Scientist: The target is a YCII-related domain-containing protein from Acidobacteriaceae, possibly just one domain of it: MPVPEEILPTDQTGPTPDSRPANIPRNLKPYFLCFLVKGPKWDEPEGAETLMPAQLAFLRDQIEWRRYKLAGPVTAAGDIVGFSILEAADAAAALALANQDPAVLAGRVNAQILPAILPSLDTLKIEFPTRR

The starting design is a 78-residue minibinder: SELTKEEDKKLLDIYNDTKSIPAVFMILQLEYGKKHGIKSPYDLSEEDKKEIIRLGKKFFKKHGIDAKDFDYEKYFNN

A model of the two together, with the target as the first chain:
């Protein structure tokens, strides 16, 4: 289904009346949805104790670098086990970034990237403890 | 400082997998930040940005990747 032009990002500044439909957010930006899907080594027991801390450190680093806007586990049953939202120049850049995830590198999950339009996440605050 | 052999190989593998100059440049920025203890893109100085651009240009030239039309300044915010 094609995306209606009314929901795409547009430059609406100045005194001219805004003619877009009333219920469409005015701060839309392009993003990439990232889904982590169980990979061939999902159930591999070796290295599991160090992998999750490494993945969490990766995700925090990327959130602080503003490349990931948010990330979290998917709690439903099924093969999709994580999701995140990325800001990147294109899908190849988004996938290259997601493939740096230690869980992807270890084959526990595969990343799938979908382009999306969302209201801006620029002001989202994610609270981490102070690094030591 | 120059890219290590390991950093160069990582970037080249990414280019060969993606054929995307923006993808390579984004990863270069992240590796630079990691190496220099920079925790946010807002903490990149103008000197850091110039150095990252220099490293990117040198990498692309070394590996025969045509990046003449790439707008490096545009891609610090992605």
């Amino acid at each position: 289904m094609p995306v209606p032009e009314e929901i795409l990002p547009t430059d609406q500044t100045g005194p001219t009346p805004d003619s877009r439909p009333a219920n469409i957010p005015r701060n839309l930006k392009p993003y990439f949805l990232c889904f982590l899907v169980k990979g061939p080594k999902w159930d591999e027991p070796e290295g599991a104790e160090t992998l999750m801390p490494a993945q969490l450190a990766f995700l925090r680093d990327q959130i602080e670098w503003r490349r990931y806007k948010l990330a979290g586990p998917v709690t439903a049953a099924g093969d999709i086990v994580g999701f995140s939202i990325l800001e990147a120049a294109d899908a190849a850049a988004a996938l290259a970034l997601a493939n740096q995830d230690p869980a992807v590198l270890a084959g526990r999950v595969n990343a799938q990237i979908l382009p999306a339009i969302l209201p801006s996440l620029d002001t989202l605050k994610i609270e981490f403890p102070t690094r030591r | 400082s120059e890219l290590t052999k390991e950093e160069d190989k990582k970037l080249l593998d990414i280019y060969n997998d993606t054929k995307s100059i923006p993808a390579v440049f984004m990863i270069l920025q992240l590796e630079y930040g990691k190496k220099h203890g920079i925790k946010s893109p807002y903490d990149l100085s103008e000197e850091d940005k110039k150095e990252i651009i220099r490293l990117g240009k040198k990498f692309f030239k070394k590996h025969g990747i045509d990046a003449k039309d790439f707008d490096y300044e545009k891609y610090f915010n992605n």

Where do they meet?

Colleague: On a target surface where helices present Trp65, Ala93, Leu97 and Gln100, and loops add Arg66, Arg67 and Ala89. The binder lays its second helix across this patch, and the loop that follows gathers around Trp65. Every structure and binding effect discussed here is computed, not measured.

Scientist: Each variant is compared with the working design, the best so far. What does Leu30→Ala in the binder's second helix do?

Colleague: It is predicted to be deleterious. Leu30 rests against the target's Trp65, and with alanine the binder has no reliable placement. A lone methyl is probably too short to cover the indole ring.

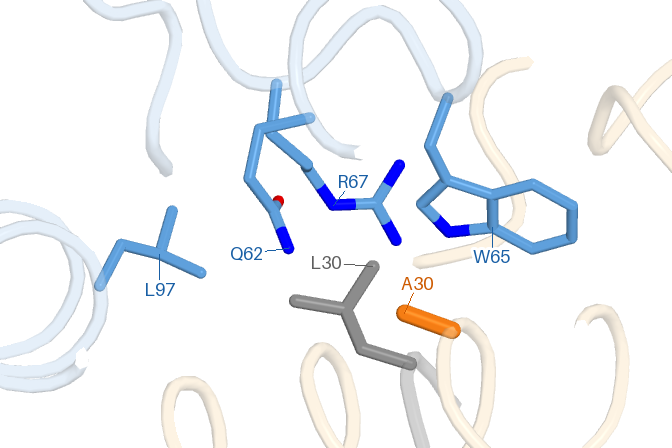
Leu30→Ala near target Gln62, Trp65, Arg67 and Leu97, with the old side chain gray, the new one orange and target residues blue. Throughout, dashed lines are the polar contacts of just the one model drawn; the text counts only contacts that most of the models share.

Scientist: And Pro41→Gln, in the loop after that helix?

Colleague: The predicted effect is neutral. Like proline, glutamine lies against target Trp65 and Arg66, and it adds a hydrogen bond to the Trp65 backbone. Binder Ser40 also bonds to the target's Glu64 backbone, and binder Ile27 reaches target Ala96. These gains bring no clear advantage, so proline stays.

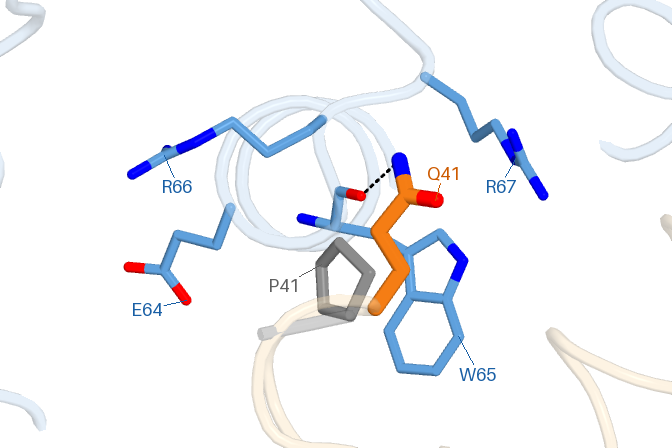
Pro41→Gln beside target Glu64, Trp65, Arg66 and Arg67.

Scientist: What about Leu44→Phe, further along the loop?

Colleague: The modelled interaction gets weaker. Leu44 also touches the target's Trp65, but the phenylalanine variant yields no dependable complex. A rigid ring may not fit where leucine does, even though both are hydrophobic.

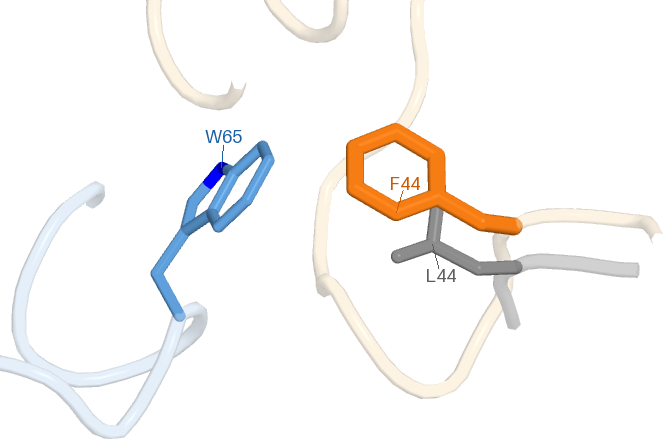
Leu44→Phe with target Trp65.

Scientist: How does Ser20→Lys fare, just before the second helix?

Colleague: It underperforms in silico. Ser20 only grazes target Asp90 and Ala92. Lysine might seem a natural partner for the aspartate, but the binder's position becomes uncertain. Perhaps this short turn needs a small residue.

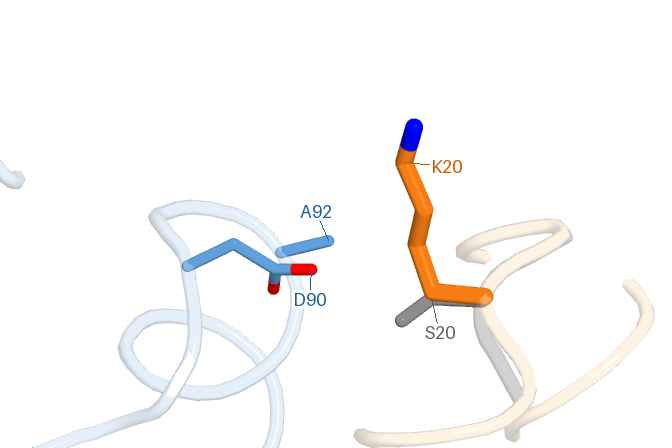
Ser20→Lys, laid onto the earlier design's pose, near target Asp90 and Ala92.

Scientist: Ile27→Val, in the second helix?

Colleague: The predicted effect is negative. Ile27 leans on the target's Gln100, and with valine no trustworthy arrangement emerges. Shortening the side chain may cost it that reach.

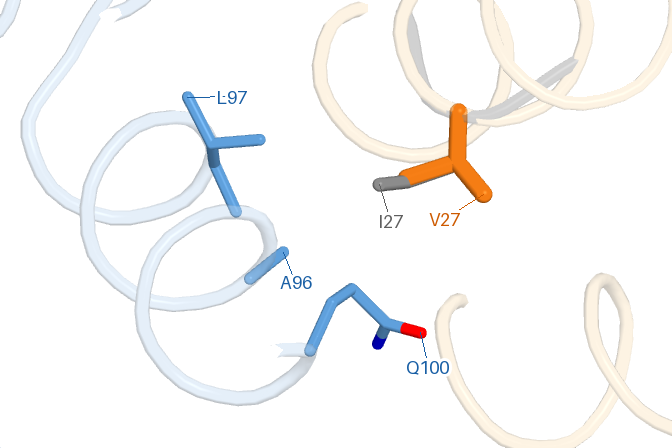
Ile27→Val, laid onto the earlier design's pose, with target Ala96, Leu97 and Gln100.

Scientist: What happens with Glu31→Ile, a turn further on?

Colleague: That swap is predicted to be deleterious. Glu31 has no lasting contact with the target, yet replacing it leaves the docking unresolved. The contacts don't explain this.

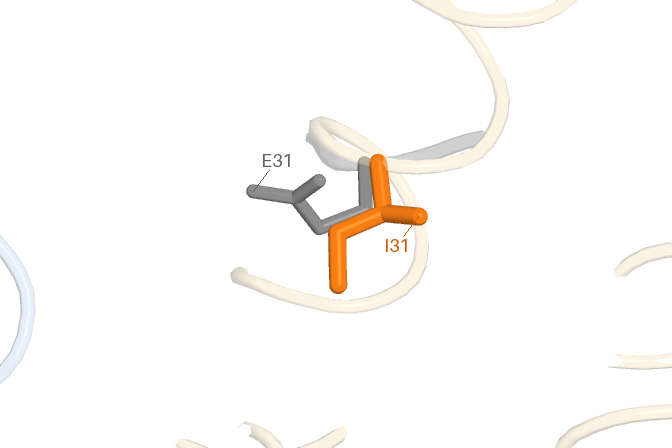
Glu31→Ile, with no target residue close enough to draw.

Scientist: Back at position 30, what about Leu30→Thr?

Colleague: It underperforms in silico, again without a settled placement. Threonine is shorter and more polar than leucine. Together with alanine, it suggests that the target's Trp65 needs a longer nonpolar neighbour here.

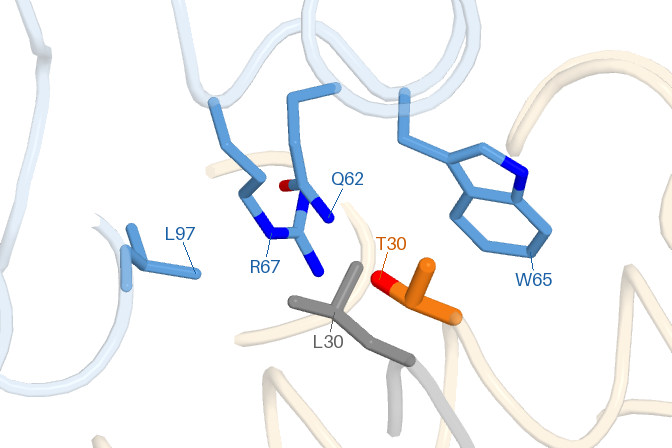
Leu30→Thr near target Gln62, Trp65, Arg67 and Leu97.

Scientist: And Ile14→Leu, in the first helix?

Colleague: The modelled interaction gets stronger, and this becomes the working design. Ile14 merely brushes target Ala96 and Gln100, whereas leucine sits firmly against Ala96. Branching further from the backbone may help it reach that small side chain. Binder Ser20 gains a hydrogen bond to target Asp90, while binder Ala23 and Met26 meet target Ala92 and Ala96, respectively. In exchange, binder Lys10 loses its hydrogen bond to target Gln100, and binder Leu30 and Ile38 give up a contact and a backbone hydrogen bond with Trp65.

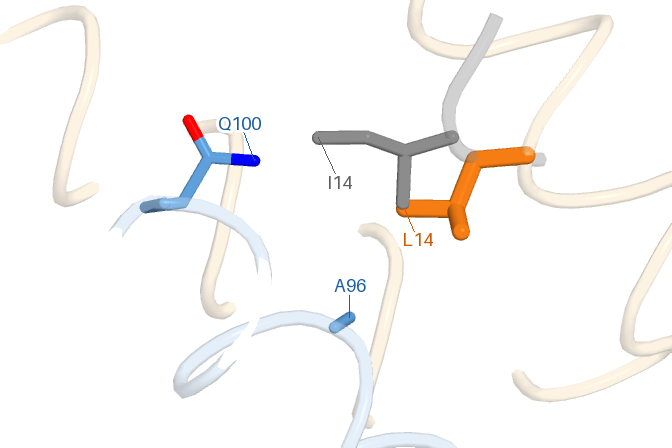
Ile14→Leu with target Ala96 and Gln100.

Scientist: From that design, what does Met26→Gln in the second helix do?

Colleague: The predicted effect is strongly negative. Met26 covers the target's Ala93, Ala96 and Leu97, and the glutamine variant finds no convincing fit. The two side chains are similar in length, so the likely problem is burying a polar amide against a nonpolar patch.

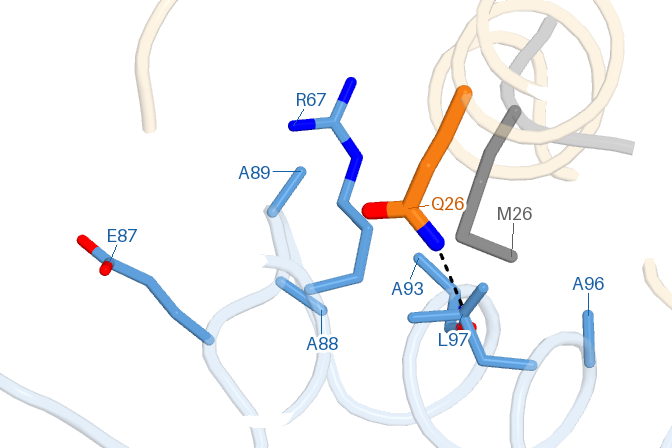
Met26→Gln among target residues including Arg67, Ala93, Ala96 and Leu97.

Scientist: What about Asn78→Tyr, at the binder's C-terminus?

Colleague: It underperforms badly in silico. Asn78 has only glancing contact with target Trp65, Arg66 and Glu87, and tyrosine leaves the complex poorly defined. Bulk could be responsible, but such faint contacts explain little.

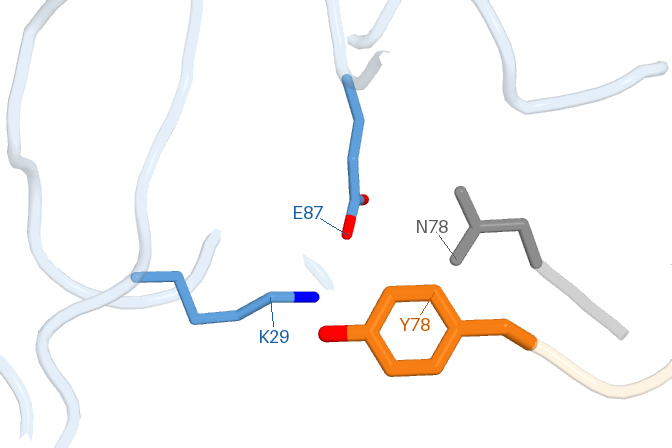
Asn78→Tyr, laid onto the earlier design's pose, with target Lys29 and Glu87.

Scientist: Thr18→Glu, in the first helix?

Colleague: The modelled interaction gets much weaker. Thr18 nestles against the target's Ala92, and with glutamate the binder cannot be placed reliably. A longer, charged side chain plausibly suits that methyl group poorly.

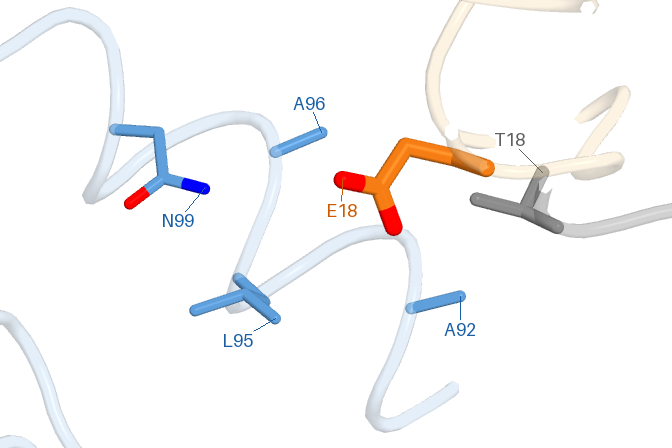
Thr18→Glu near target Ala92, Leu95, Ala96 and Asn99.

Scientist: How about Ile27→Leu?

Colleague: It is predicted to be highly deleterious. In this working design Ile27 touches target Ala96 and Gln100, while leucine gives no credible docking. Since it matches isoleucine in size, lost bulk cannot be the whole story at this position. Shape may matter in this arrangement.

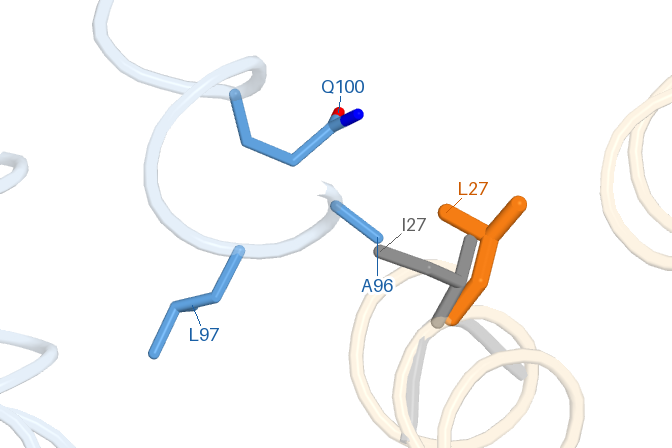
Ile27→Leu, laid onto the earlier design's pose, with target Ala96, Leu97 and Gln100.

Scientist: And Asn78→Thr?

Colleague: That is predicted to be neutral, so asparagine stays. The faint contacts with target Trp65, Arg66 and Glu87 disappear at no evident cost. The terminus seems to accept a small polar residue more readily than a large ring.

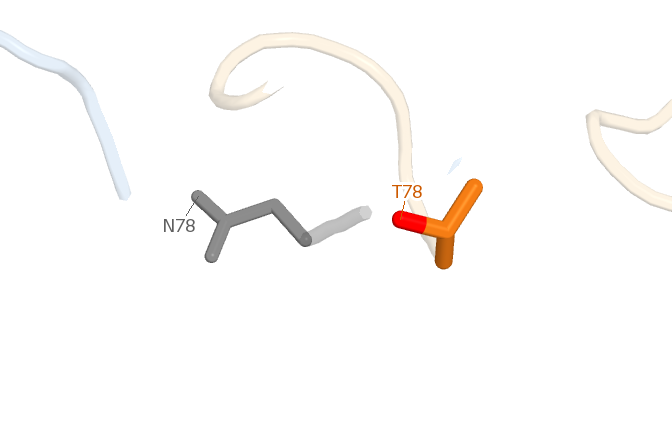
Asn78→Thr, with the old binder laid onto the new pose and no target residue close enough to draw.

Scientist: What does Pro41→Gln do now that Leu14 is present?

Colleague: It outperforms in silico by a wide margin and joins the working design. Here proline lies against target Glu64 and Trp65. Glutamine keeps the Trp65 contact and makes a backbone-to-backbone hydrogen bond with Glu64, perhaps helped by the backbone NH that proline lacks. Binder Ile38 regains its backbone bond to Trp65 as binder Lys39 loses one. Lys39 now touches target Arg131, and binder Met26 touches target Arg67. The same swap is neutral in the starting design, so its value apparently depends on how Leu14 seats the binder.

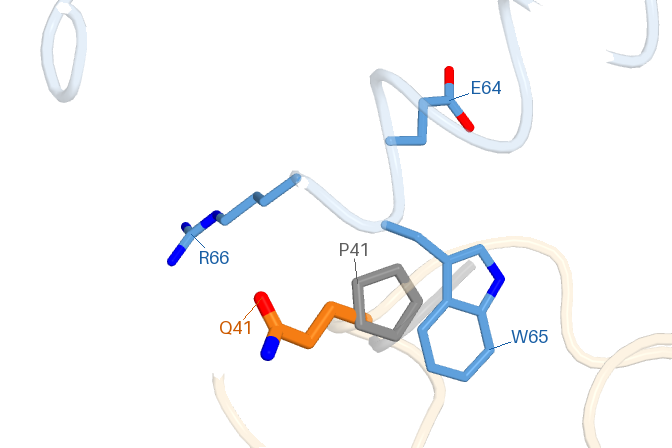
Pro41→Gln with target Glu64, Trp65 and Arg66.

Scientist: With both swaps in place, what about Ile27→Lys?

Colleague: The predicted effect is positive, and it is carried forward. Isoleucine presses against target Ala96 and Gln100, but lysine only skims Gln100, and the binder shifts. Its Leu14 moves from Ala96 to Gln100, and its Ala23 gains contact with Ala96 and a backbone hydrogen bond to Gln100. Binder Thr18 leaves target Ala92, and binder Ser20 releases target Asp90. The benefit seems to come from this reseating, which a flexible, solvent-friendly side chain may allow more readily than valine or leucine. Those belong to earlier designs, though, so the comparison is imperfect.

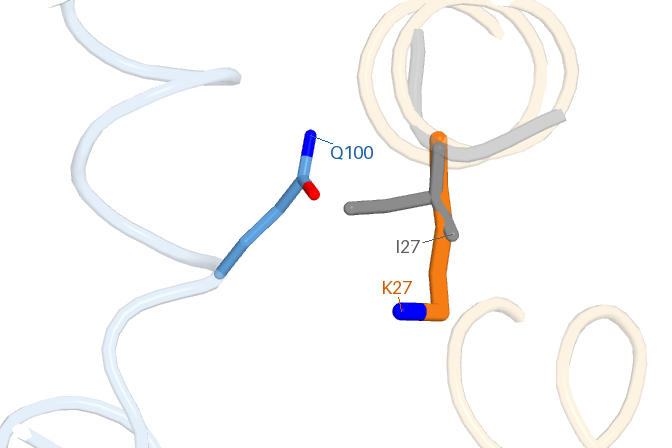
Ile27→Lys with target Gln100, the old binder laid onto the new pose.

Scientist: What does Leu30→Tyr do in this design?

Colleague: The modelled interaction becomes far weaker. Leu30 now fits against target Asp61, Gln62 and Trp65. Tyrosine still touches Asp61 and Trp65 and even hydrogen-bonds to Asp61, but the Gln62 contact goes, as does the salt bridge from binder Lys34 to Asp61. The new bond may be poor compensation. With alanine and threonine also underperforming, leucine's size and shape look well matched here.

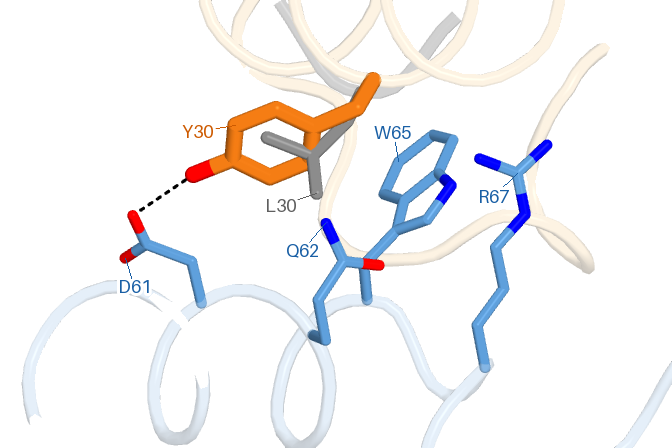
Leu30→Tyr with target Asp61, Gln62, Trp65 and Arg67.

Scientist: And Gly33→Ala, late in the second helix?

Colleague: It is predicted to be strongly deleterious. Gly33 just brushes the target's Trp65, and adding a methyl leaves no well-defined complex. Having no side chain may be what makes room for the indole.

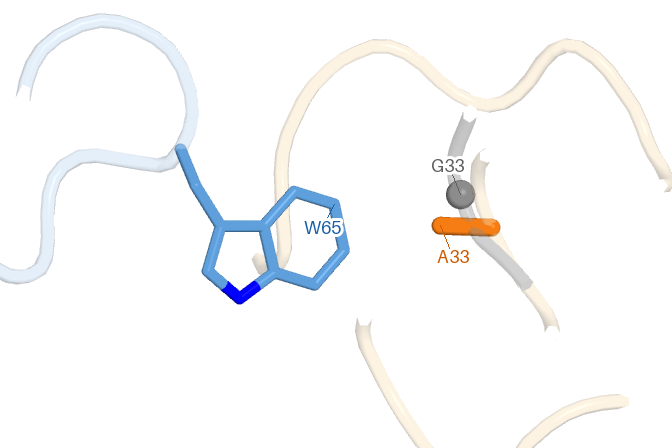
Gly33→Ala beside target Trp65.

Scientist: Asp17→Lys, in the first helix?

Colleague: The swap is predicted to be beneficial and enters the working design. Aspartate hardly reaches the target's Leu105, whereas lysine lies against it. No new salt bridge appears, so the gain probably comes from lysine's hydrocarbon stem, which can cover a leucine while its charged tip stays in water.

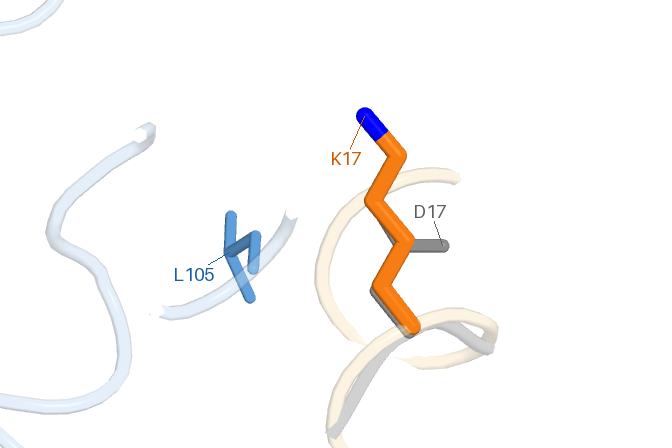
Asp17→Lys with target Leu105.

Scientist: How does Tyr42→Ser fare, in the loop after the second helix?

Colleague: The predicted effect is large and negative. Tyr42 lies along target Arg66 and hydrogen-bonds to target Lys69 and Glu87, while serine keeps no persistent contact. It has a hydroxyl too, but presumably needs the ring to carry it that far. Binder Gln41 and Tyr75 also lose backbone-mediated hydrogen bonds to target Arg66 and Arg67, and binder Leu30 leaves target Gln62. A new contact between binder Asn78 and target Glu87 does not make up for it.

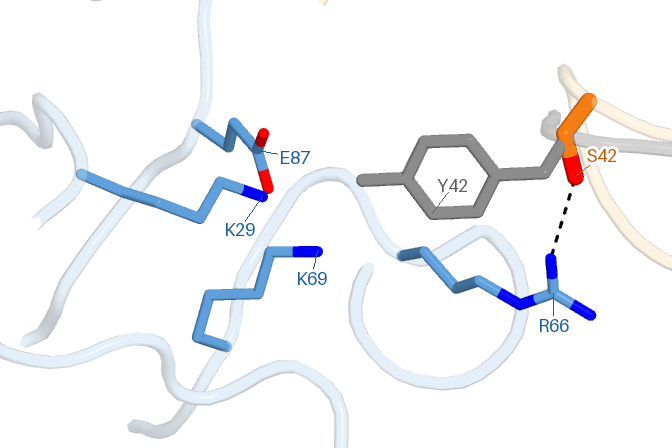
Tyr42→Ser with target Lys29, Arg66, Lys69 and Glu87.

Scientist: Which design comes out best overall?

Colleague: The one carrying Ile14→Leu + Asp17→Lys + Ile27→Lys + Pro41→Gln. It far outperforms the start in silico, and its interface is predicted with confidence. Its sequence is: SELTKEEDKKLLDLYNKTKSIPAVFMKLQLEYGKKHGIKSQYDLSEEDKKEIIRLGKKFFKKHGIDAKDFDYEKYFNN

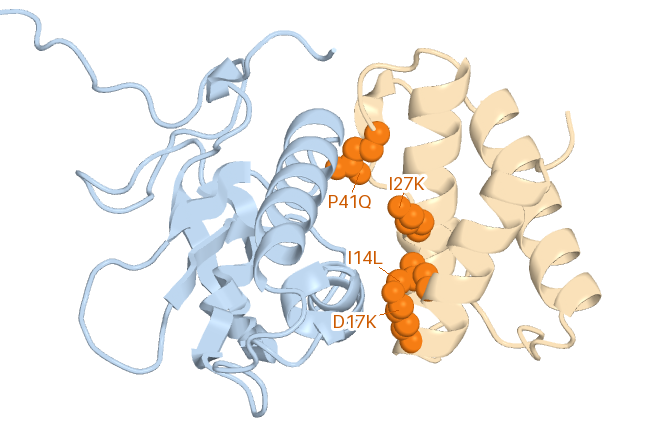
The whole final complex, with the target pale blue, the binder pale orange and the side chains that differ from the start as orange spheres.

Scientist: So what does this target want from a binder?

Colleague: The predictions favor a close fit around the target's Trp65, with binder Leu30, Ile38 and Leu44 against it and Gly33 leaving room. They favor Gln41 bonding to the target backbone there, and Tyr42 reaching across target Arg66 to Lys69 and Glu87. The target's Ala96 and Leu97 suit nonpolar partners, supplied by binder Met26 and, for Ala96, Ala23. Binder Leu14 and the stem of Lys17 extend coverage to target Gln100 and Leu105, with a flexible lysine preferred at binder position 27 in this setting.

Around the edges, the model has binder Lys34 and Lys74 forming salt bridges with target Asp61 and Asp90, and binder Gln29 and Tyr75 hydrogen-bonding to target Arg67. Of these four, none is tested by a swap.

On the binder, the predictions argue against a polar amide at 26, smaller residues or tyrosine at 30, even a methyl at 33, a short side chain at 42, and large rings at 44 or 78. They also disfavor glutamate at 18, lysine at 20, valine or leucine at 27 and isoleucine at 31, at least in the designs where those swaps appear.